# A minibinder against a Roseofilum DUF4435 protein

A leucine on one of the target's helices stood out at this site, meeting side chains from both helix 2 and helix 3 of the starting binder. The target was a DUF4435 domain-containing protein from Roseofilum, possibly a single domain of it, and the binder had 85 residues. All structures and effects on binding were computed, not measured.

Target sequence: MSQTHPTVNFHKPRVILGEGKDEQFFFSGLIKYLQIKDIQIEVYGGKDNLKQFLKAAPLIPGFSSVVALGITGDADASFTSKSQSIQRQISEFRGYPNVSSDLRINYFILPDHQNSGMLEDLVLKTLSDKEMSCIEEFISCMESSTSRRIHNFSKAKVNAWLASQDKPDRRLGEAAQAGYIDWEHSACERLIEFVQNL

Starting binder: SEQDEADEAELDEVMKKNPGFAFFADVLFHPAETDAGLKQAIREAEWFIAQAGPDDSEDDKQDTRNTKLLARVLKAELRKREAAQ

Structure prediction before any mutation:
């Protein structure tokens, strides 16, 4: 047997699952803004690990007291494909031993439960036109002045935005914790409804 | 036995390469410190193995192979404990 892994323990009646640490901190910032105290944020550790987390979940201490489970993930290239994958995993999970038929299970696919993309695209939709213009000029200037090709524009743009903050070395999740996200922007409405209705 | 040691070594390698599977395996290992917990862990692993079907994806088929390996390691441990009685 090789190594110790961090112990997960369910201690609140509602649980949101995020992919990794940025999502954990992002959702922690959101529930703090919403003043919600009875949601626990847990991470499944990578886009390919949701199934293994769901296999383990009913065996983790405190699971029997969980009444609502919210699953999140990025749409990436295809909302439809991601939605079908998550729905299949929920259906399988419903059949696992010790999963109550009363457990409420919902999911939200970033950025907006409709389009391709990721968490970063949601954040970019909350920025002002002025901020976006500056960011896009920076990206354009760097591409025209070098031969480098940007492979992920959404991440590059969010990182440019993060670099403009008073602490320029925060990751996106840390920025959400620090209050940098405009949660009142209409782009957040679907995500907020998902969290409030969990 | 040599096969039991080989299976443990193979499981360690799978767990190093597969953090998601390692998390699942560790959740099963925790209660297996008692004989009752070990028997329960074997039953849980066997339940997942029994869900396997011919239409499973390659990822699901690999997960079933990994879970079968886990079950072999757990069963070997139970035999070892029972032989020590």
């Amino acid at each position: 047997m090789s190594q110790t892994h961090p112990t997960v323990n369910f201690h609140k009646p509602r649980v949101i699952l995020g992919e990794g640490k940025d999502e954990q901190f992002f959702f922690s910032g959101l529930i703090k803004y919403l003043q919600i105290k009875d949601i626990q944020i847990e991470v499944y550790g990578g886009k390919d690990n949701l199934k293994q987390f769901l296999k383990a979940a009913p065996l983790i201490p405190g699971f029997s007291s969980v009444v609502a489970l919210g699953i999140t993930g990025d749409a990436d290239a295809s909302f439809t494909s991601k939605s079908q994958s998550i729905q299949r995993q929920i259906s399988e999970f419903r059949g696992y031993p010790n999963v109550s038929s009363d457990l409420r299970i919902n999911y939200f696919i970033l950025p907006d439960h409709q389009n391709s993309g990721m968490l970063e695209d949601l954040v970019l939709k909350t920025l002002s036109d002025k901020e976006m213009s500056c960011i896009e000029e920076f990206i354009s200037c760097m591409e025209s002045s070098t031969s480098r090709r940007i492979h992920n524009f959404s991440k590059a743009k969010v990182n440019a935005w993060l670099a403009s903050q008073d602490k320029p070395d925060r990751r996106l999740g840390e920025a959400a914790q620090a209050g940098y996200i405009d949660w009142e922007h209409s782009a957040c409405e679907r995500l907020i409804e998902f969290v409030q209705n969990l | 036995s040599e096969q039991d040691e080989a299976d443990e070594a193979e499981l360690d390698e799978v767990m190093k390469k597969n953090p998601g599977f390692a998390f699942f395996a560790d959740v099963l290992f925790h209660p297996a410190e008692t004989d009752a917990g070990l028997k329960q862990a074997i039953r849980e692993a066997e339940w997942f193995i029994a869900q396997a079907g011919p239409d499973d994806s390659e990822d699901d088929k690999q997960d079933t192979r990994n879970t079968k390996l886990l079950a072999r390691v757990l069963k070997a441990e139970l035999r070892k404990r029972e032989a020590a009685q």

That leucine was L59. Binder helix 2 lay across it and the neighbouring hydrophobic residues, helix 3 reached the target's Y96 loop, and acidic residues on helix 4 paired with target K51 and K55. Each step changed the best design so far.

## Helix 2 and the edge of the site

Step 1 combined P19S in helix 2 with G53D in a loop, where neither original residue had a steady target contact. The variant's predicted affinity came out behind the starting design's, and it was dropped. S19 gained a hydrogen bond to target N49, while D53 made no lasting contact. Replacing proline or glycine may have disturbed the backbone, but neither change was tested alone.

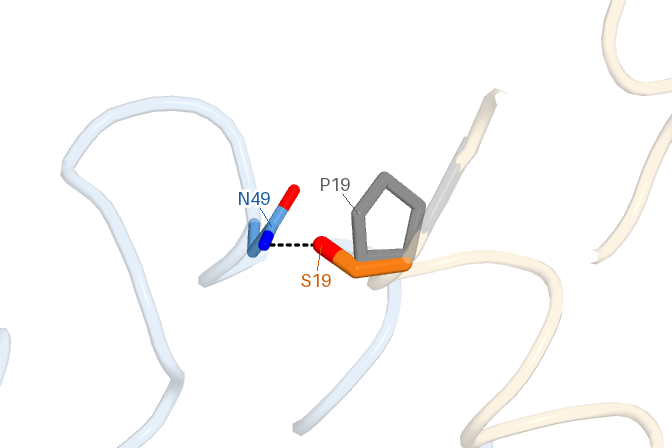
P19S near target N49, with the old side chain in gray, the new one in orange and target residues in blue. These views use one predicted model apiece and draw its polar contacts as dashes; the description keeps to bonds found in a majority of the models.

Step 2 made A22K and P31A, at helix 2 positions without stable target contacts. My read of the prediction was a gain in affinity, and both were carried forward. Neither new residue engaged the target, but binder E44 now reached target P97 and hydrogen-bonded to N98. The effect was probably indirect, perhaps from removing a helical proline, though the credit could not be divided.

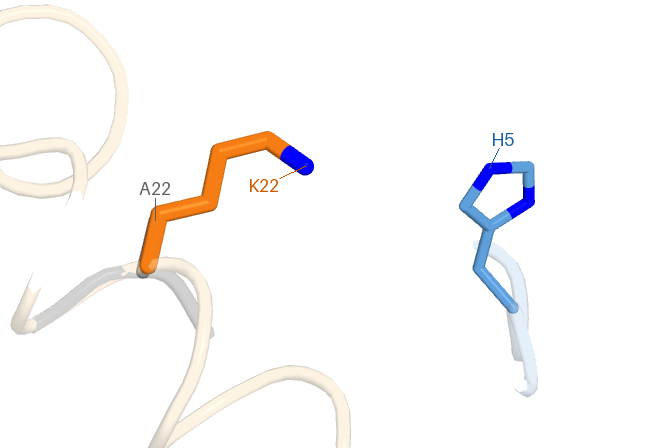
A22K, shown with target H5.

Step 3, E33T, replaced a glutamate that grazed target T4. Affinity was expected to stay intact, and E33 remained. The shorter threonine lost that contact, suggesting it contributed little.

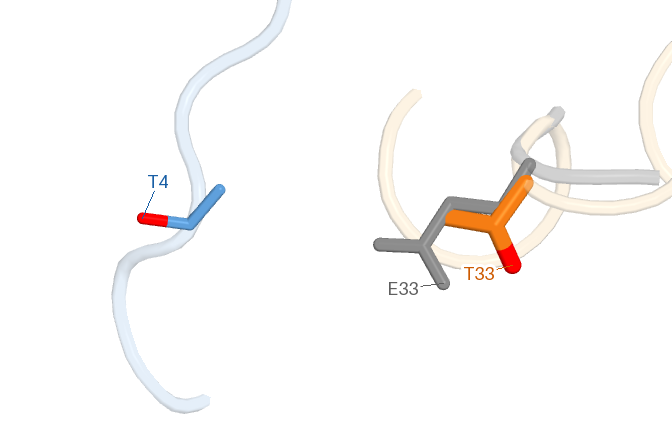
E33T, shown with target T4.

## The surface around target L59 and Q52

Step 4, E44H, changed a helix 3 residue that lay against target L59 and P97 and hydrogen-bonded to N98. Its modelled affinity came out ahead, making it the best design so far. H44 traded P97 and N98 for P58 and a hydrogen bond to the backbone of target K55, while keeping L59. Binder Q40 also settled against L59. A ring that can donate a hydrogen bond probably suited this largely nonpolar spot better than a carboxylate.

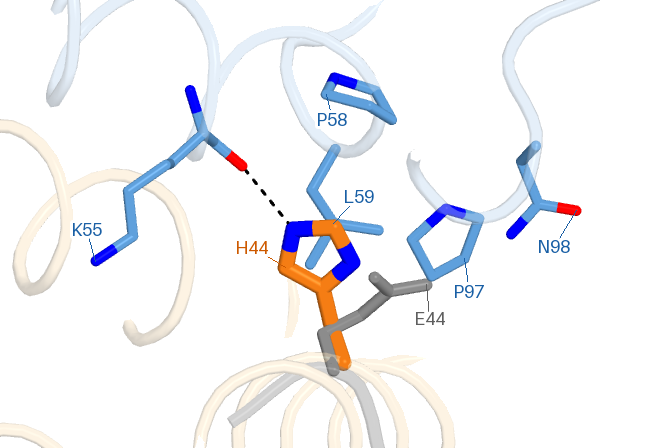
E44H, shown with target K55, P58, L59, P97 and N98.

Step 5, F21Y, added a hydroxyl to a helix 2 ring that brushed target Q52. The prediction suggested no real difference, so F21 stayed. Tyrosine remained just as marginal and gained no hydrogen bond to the target.

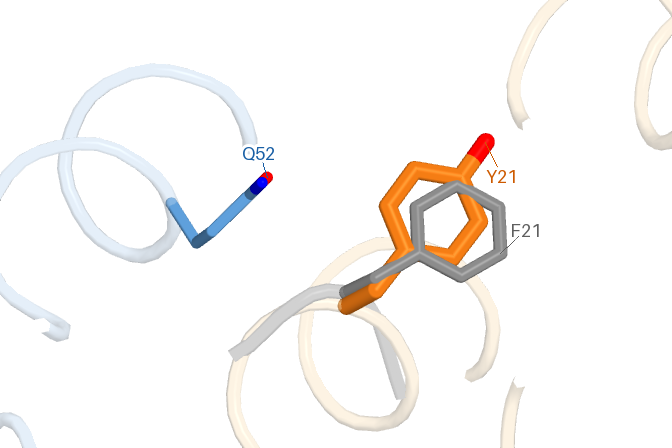
F21Y, shown with target Q52.

Step 6 paired V14I, at a helix 1 position with no steady target contact, with Q40M, where glutamine rested on target L59. The pair was expected to leave affinity unchanged and was not kept. I14 stayed off the interface and M40 still met L59, with no evident benefit from being more hydrophobic.

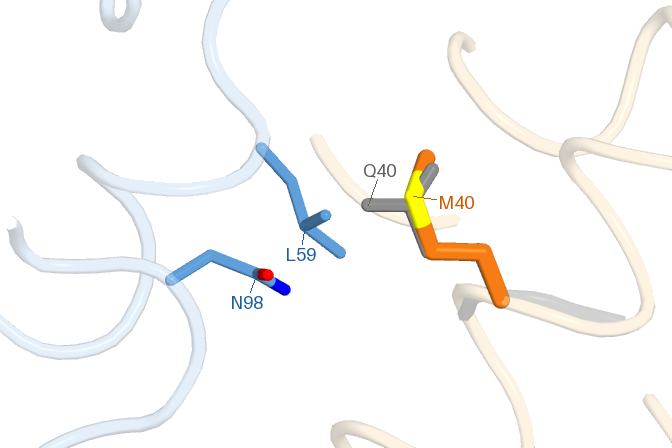
Q40M, shown with target L59 and N98.

Step 7, F21T, removed the ring that skimmed target Q52. Computed affinity came out even, and F21 again stayed. Threonine kept the same faint contact, so the interface apparently had little need for an aromatic residue here.

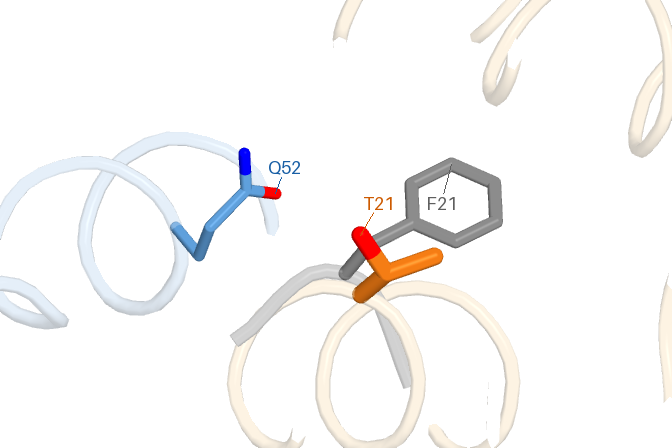
F21T, shown with target Q52.

## The central patch and its flanks

Step 8 made F24K and V27Y in helix 2. F24 had covered target K55 and A56, and V27 had sat against A56, L59 and I60. The prediction pointed to a large loss in affinity, and the pair was discarded. K24 kept its neighbours and hydrogen-bonded to Q52, but put a positive charge close to K55. Y27 lost L59 while reaching P6, V8 and P61, with a hydrogen bond to the V8 backbone. Charge repulsion, a bulky ring in valine's place, or both could have outweighed the new contacts.

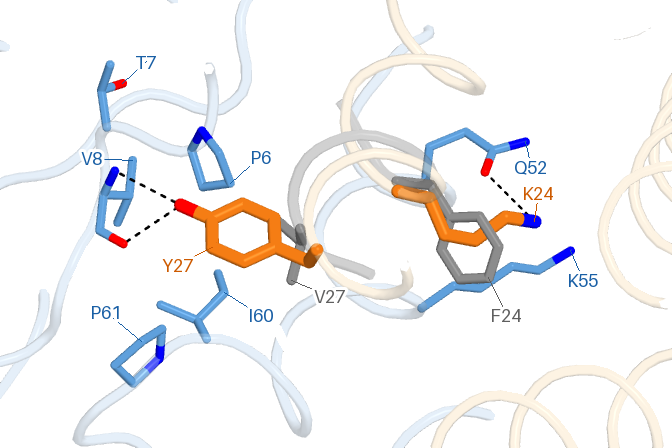
V27Y and F24K, shown with target P6, T7, V8, Q52, K55, I60 and P61.

Step 9 introduced Q40Y beside target L59 and V73W in helix 4, where valine only just reached target M1. Affinity was expected to hold steady, and neither was adopted. Y40 kept L59 and added a hydrogen bond to N98, while W73 leaned on M1. These contacts may have been too exposed to matter.

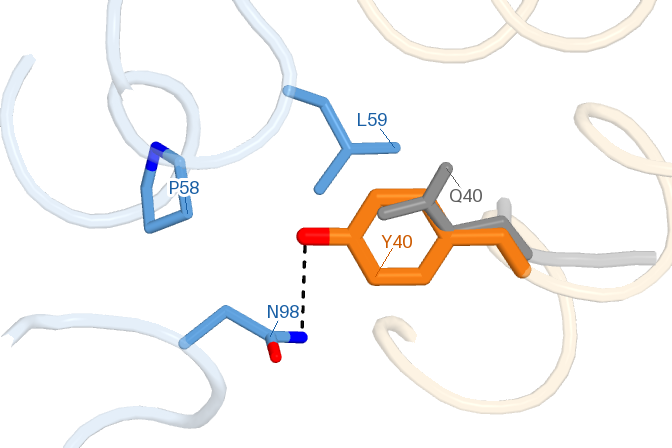
Q40Y, shown with target P58, L59 and N98.

Step 10, F24Y, altered the ring over target K55 and A56. Predicted affinity came out level, so F24 was retained. Tyrosine preserved both contacts, and binder T67 gained a hydrogen bond to K55. Either ring seemed able to cover the alanine and the lysine's hydrocarbon stem.

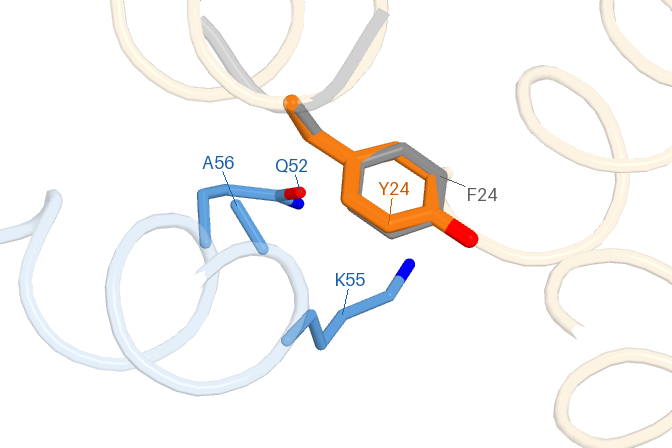
F24Y, shown with target Q52, K55 and A56.

Step 11, V73M, replaced the valine at the fringe of target M1. I read the modelled affinity as essentially unchanged, and V73 stayed. Methionine made no steady contact, which, alongside the tryptophan variant, suggested that touching M1 from here mattered little.

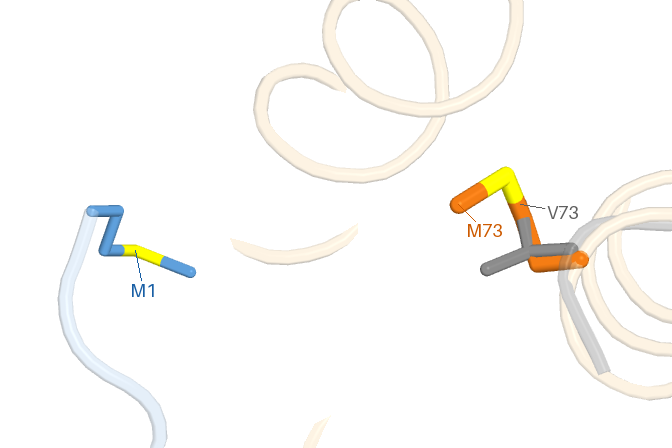
V73M, shown with target M1.

## The target's N-terminal loop and helical face

Step 12 combined D4E, off the interface in helix 1, with H30K in helix 2, where histidine lay against target P6 and P61. The pair was expected to preserve affinity and was not taken forward. E4 made no steady contact, and K30 left both prolines and merely brushed target H5. The proline contacts therefore looked dispensable.

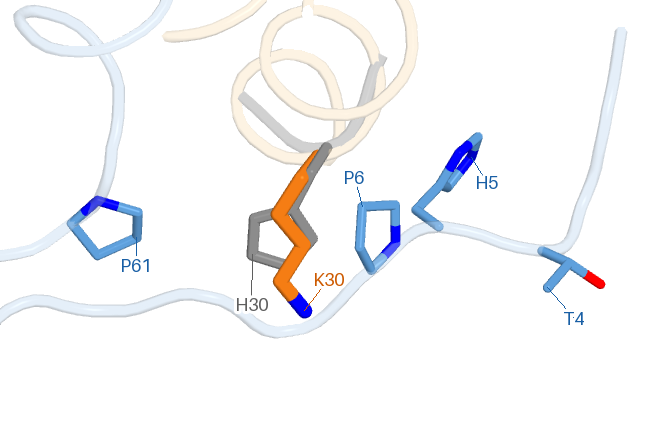
H30K, shown with target T4, H5, P6 and P61.

Step 13, Q40R, replaced the glutamine against target L59. Its computed affinity roughly matched the best design so far, which stood. Arginine only skimmed P58 and L59. With the methionine and tyrosine variants, this suggested a tolerant rim position.

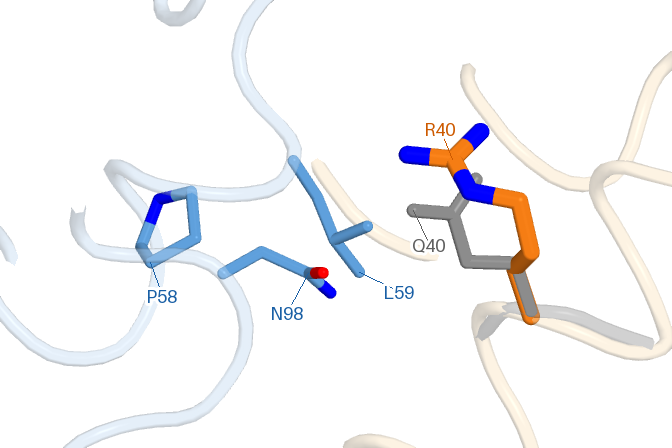
Q40R, shown with target P58, L59 and N98.

Step 14, F48Y, changed the helix 3 ring that contacted target K55 and Y96. The prediction indicated a loss in affinity, so F48 stayed. Y48 kept both contacts and hydrogen-bonded to target K51, and binder T67 bonded to K55. The contacts did not explain the loss, though partly burying a hydroxyl may have cost more than its bond returned.

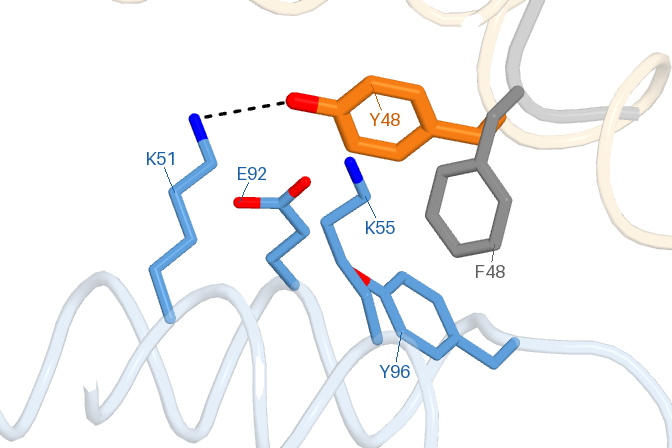
F48Y, shown with target K51, K55, E92 and Y96.

Step 15 made F23W and D26Y in helix 2. F23 had nestled among target T7, V8, F53, A56 and I60, while D26 grazed T7. The pair was expected to lower affinity and was set aside. W23 exchanged T7 for H5 and kept the rest, and Y26 hydrogen-bonded to T7. The larger rings may have crowded the target's loop, but neither could be blamed alone.

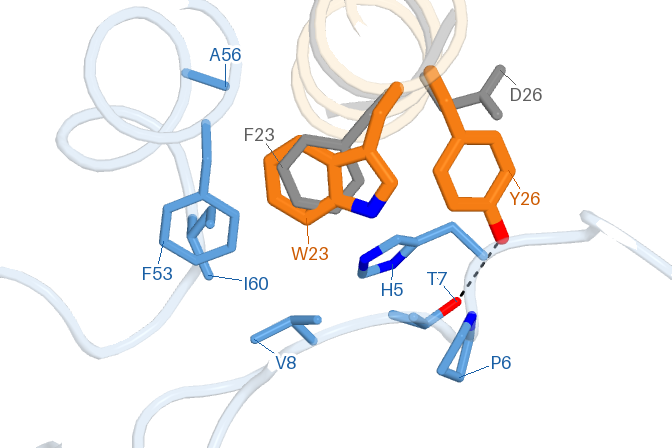
F23W and D26Y, shown with target H5, P6, T7, V8, F53, A56 and I60.

Step 16, H30D, replaced the histidine against target P6 and P61. Modelled affinity came out even, and H30 remained. Aspartate left the prolines and hydrogen-bonded to target T7. As with lysine, the position seemed to tolerate charge.

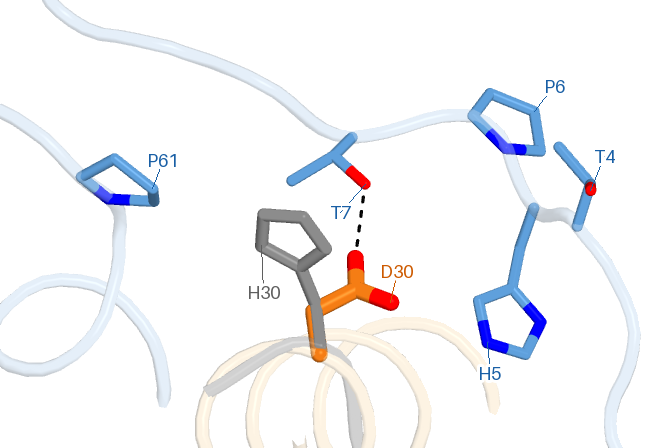
H30D, shown with target T4, H5, P6, T7 and P61.

## What the target wants

The best design overall came from step 4 and carried A22K, P31A and E44H. Its interface was modelled with confidence, and its predicted binding was far better than the starting design's.

Final binder: SEQDEADEAELDEVMKKNPGFKFFADVLFHAAETDAGLKQAIRHAEWFIAQAGPDDSEDDKQDTRNTKLLARVLKAELRKREAAQ

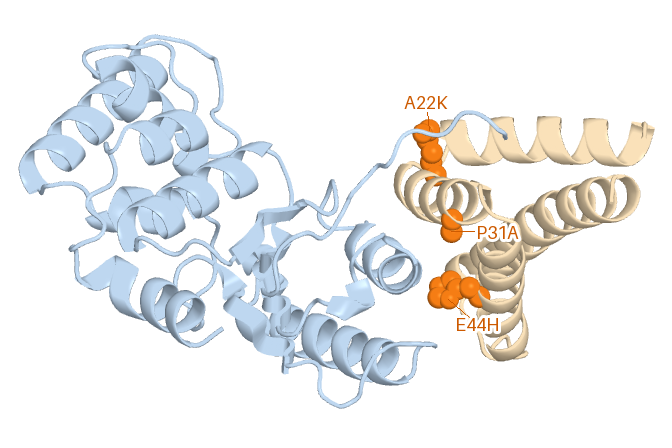
The final complex, with the target in pale blue, the binder in pale orange and side chains that differ from the start as orange spheres.

The predictions favored a hydrophobic helix 2 face: binder F23 against target V8, F53, A56 and I60, phenylalanine or tyrosine at 24 over K55 and A56, and compact V27 with L28 against L59. K22 and A31 were favored as a pair. On helix 3, histidine was preferred to glutamate at 44, and phenylalanine to tyrosine at 48. Binder W47 on the target's Y96 loop, and the salt bridges from D60 and D63 to target K51 and K55, persisted but were never varied.

Binder positions 21, 30, 33, 40 and 73 tolerated substitution without predicted gain. The predictions argued against lysine at 24 combined with tyrosine at 27, larger rings at 23 and 26 together, and the P19S and G53D pair. Every disfavored variant added a hydrogen bond to the target, so a new bond alone was a poor guide to predicted affinity.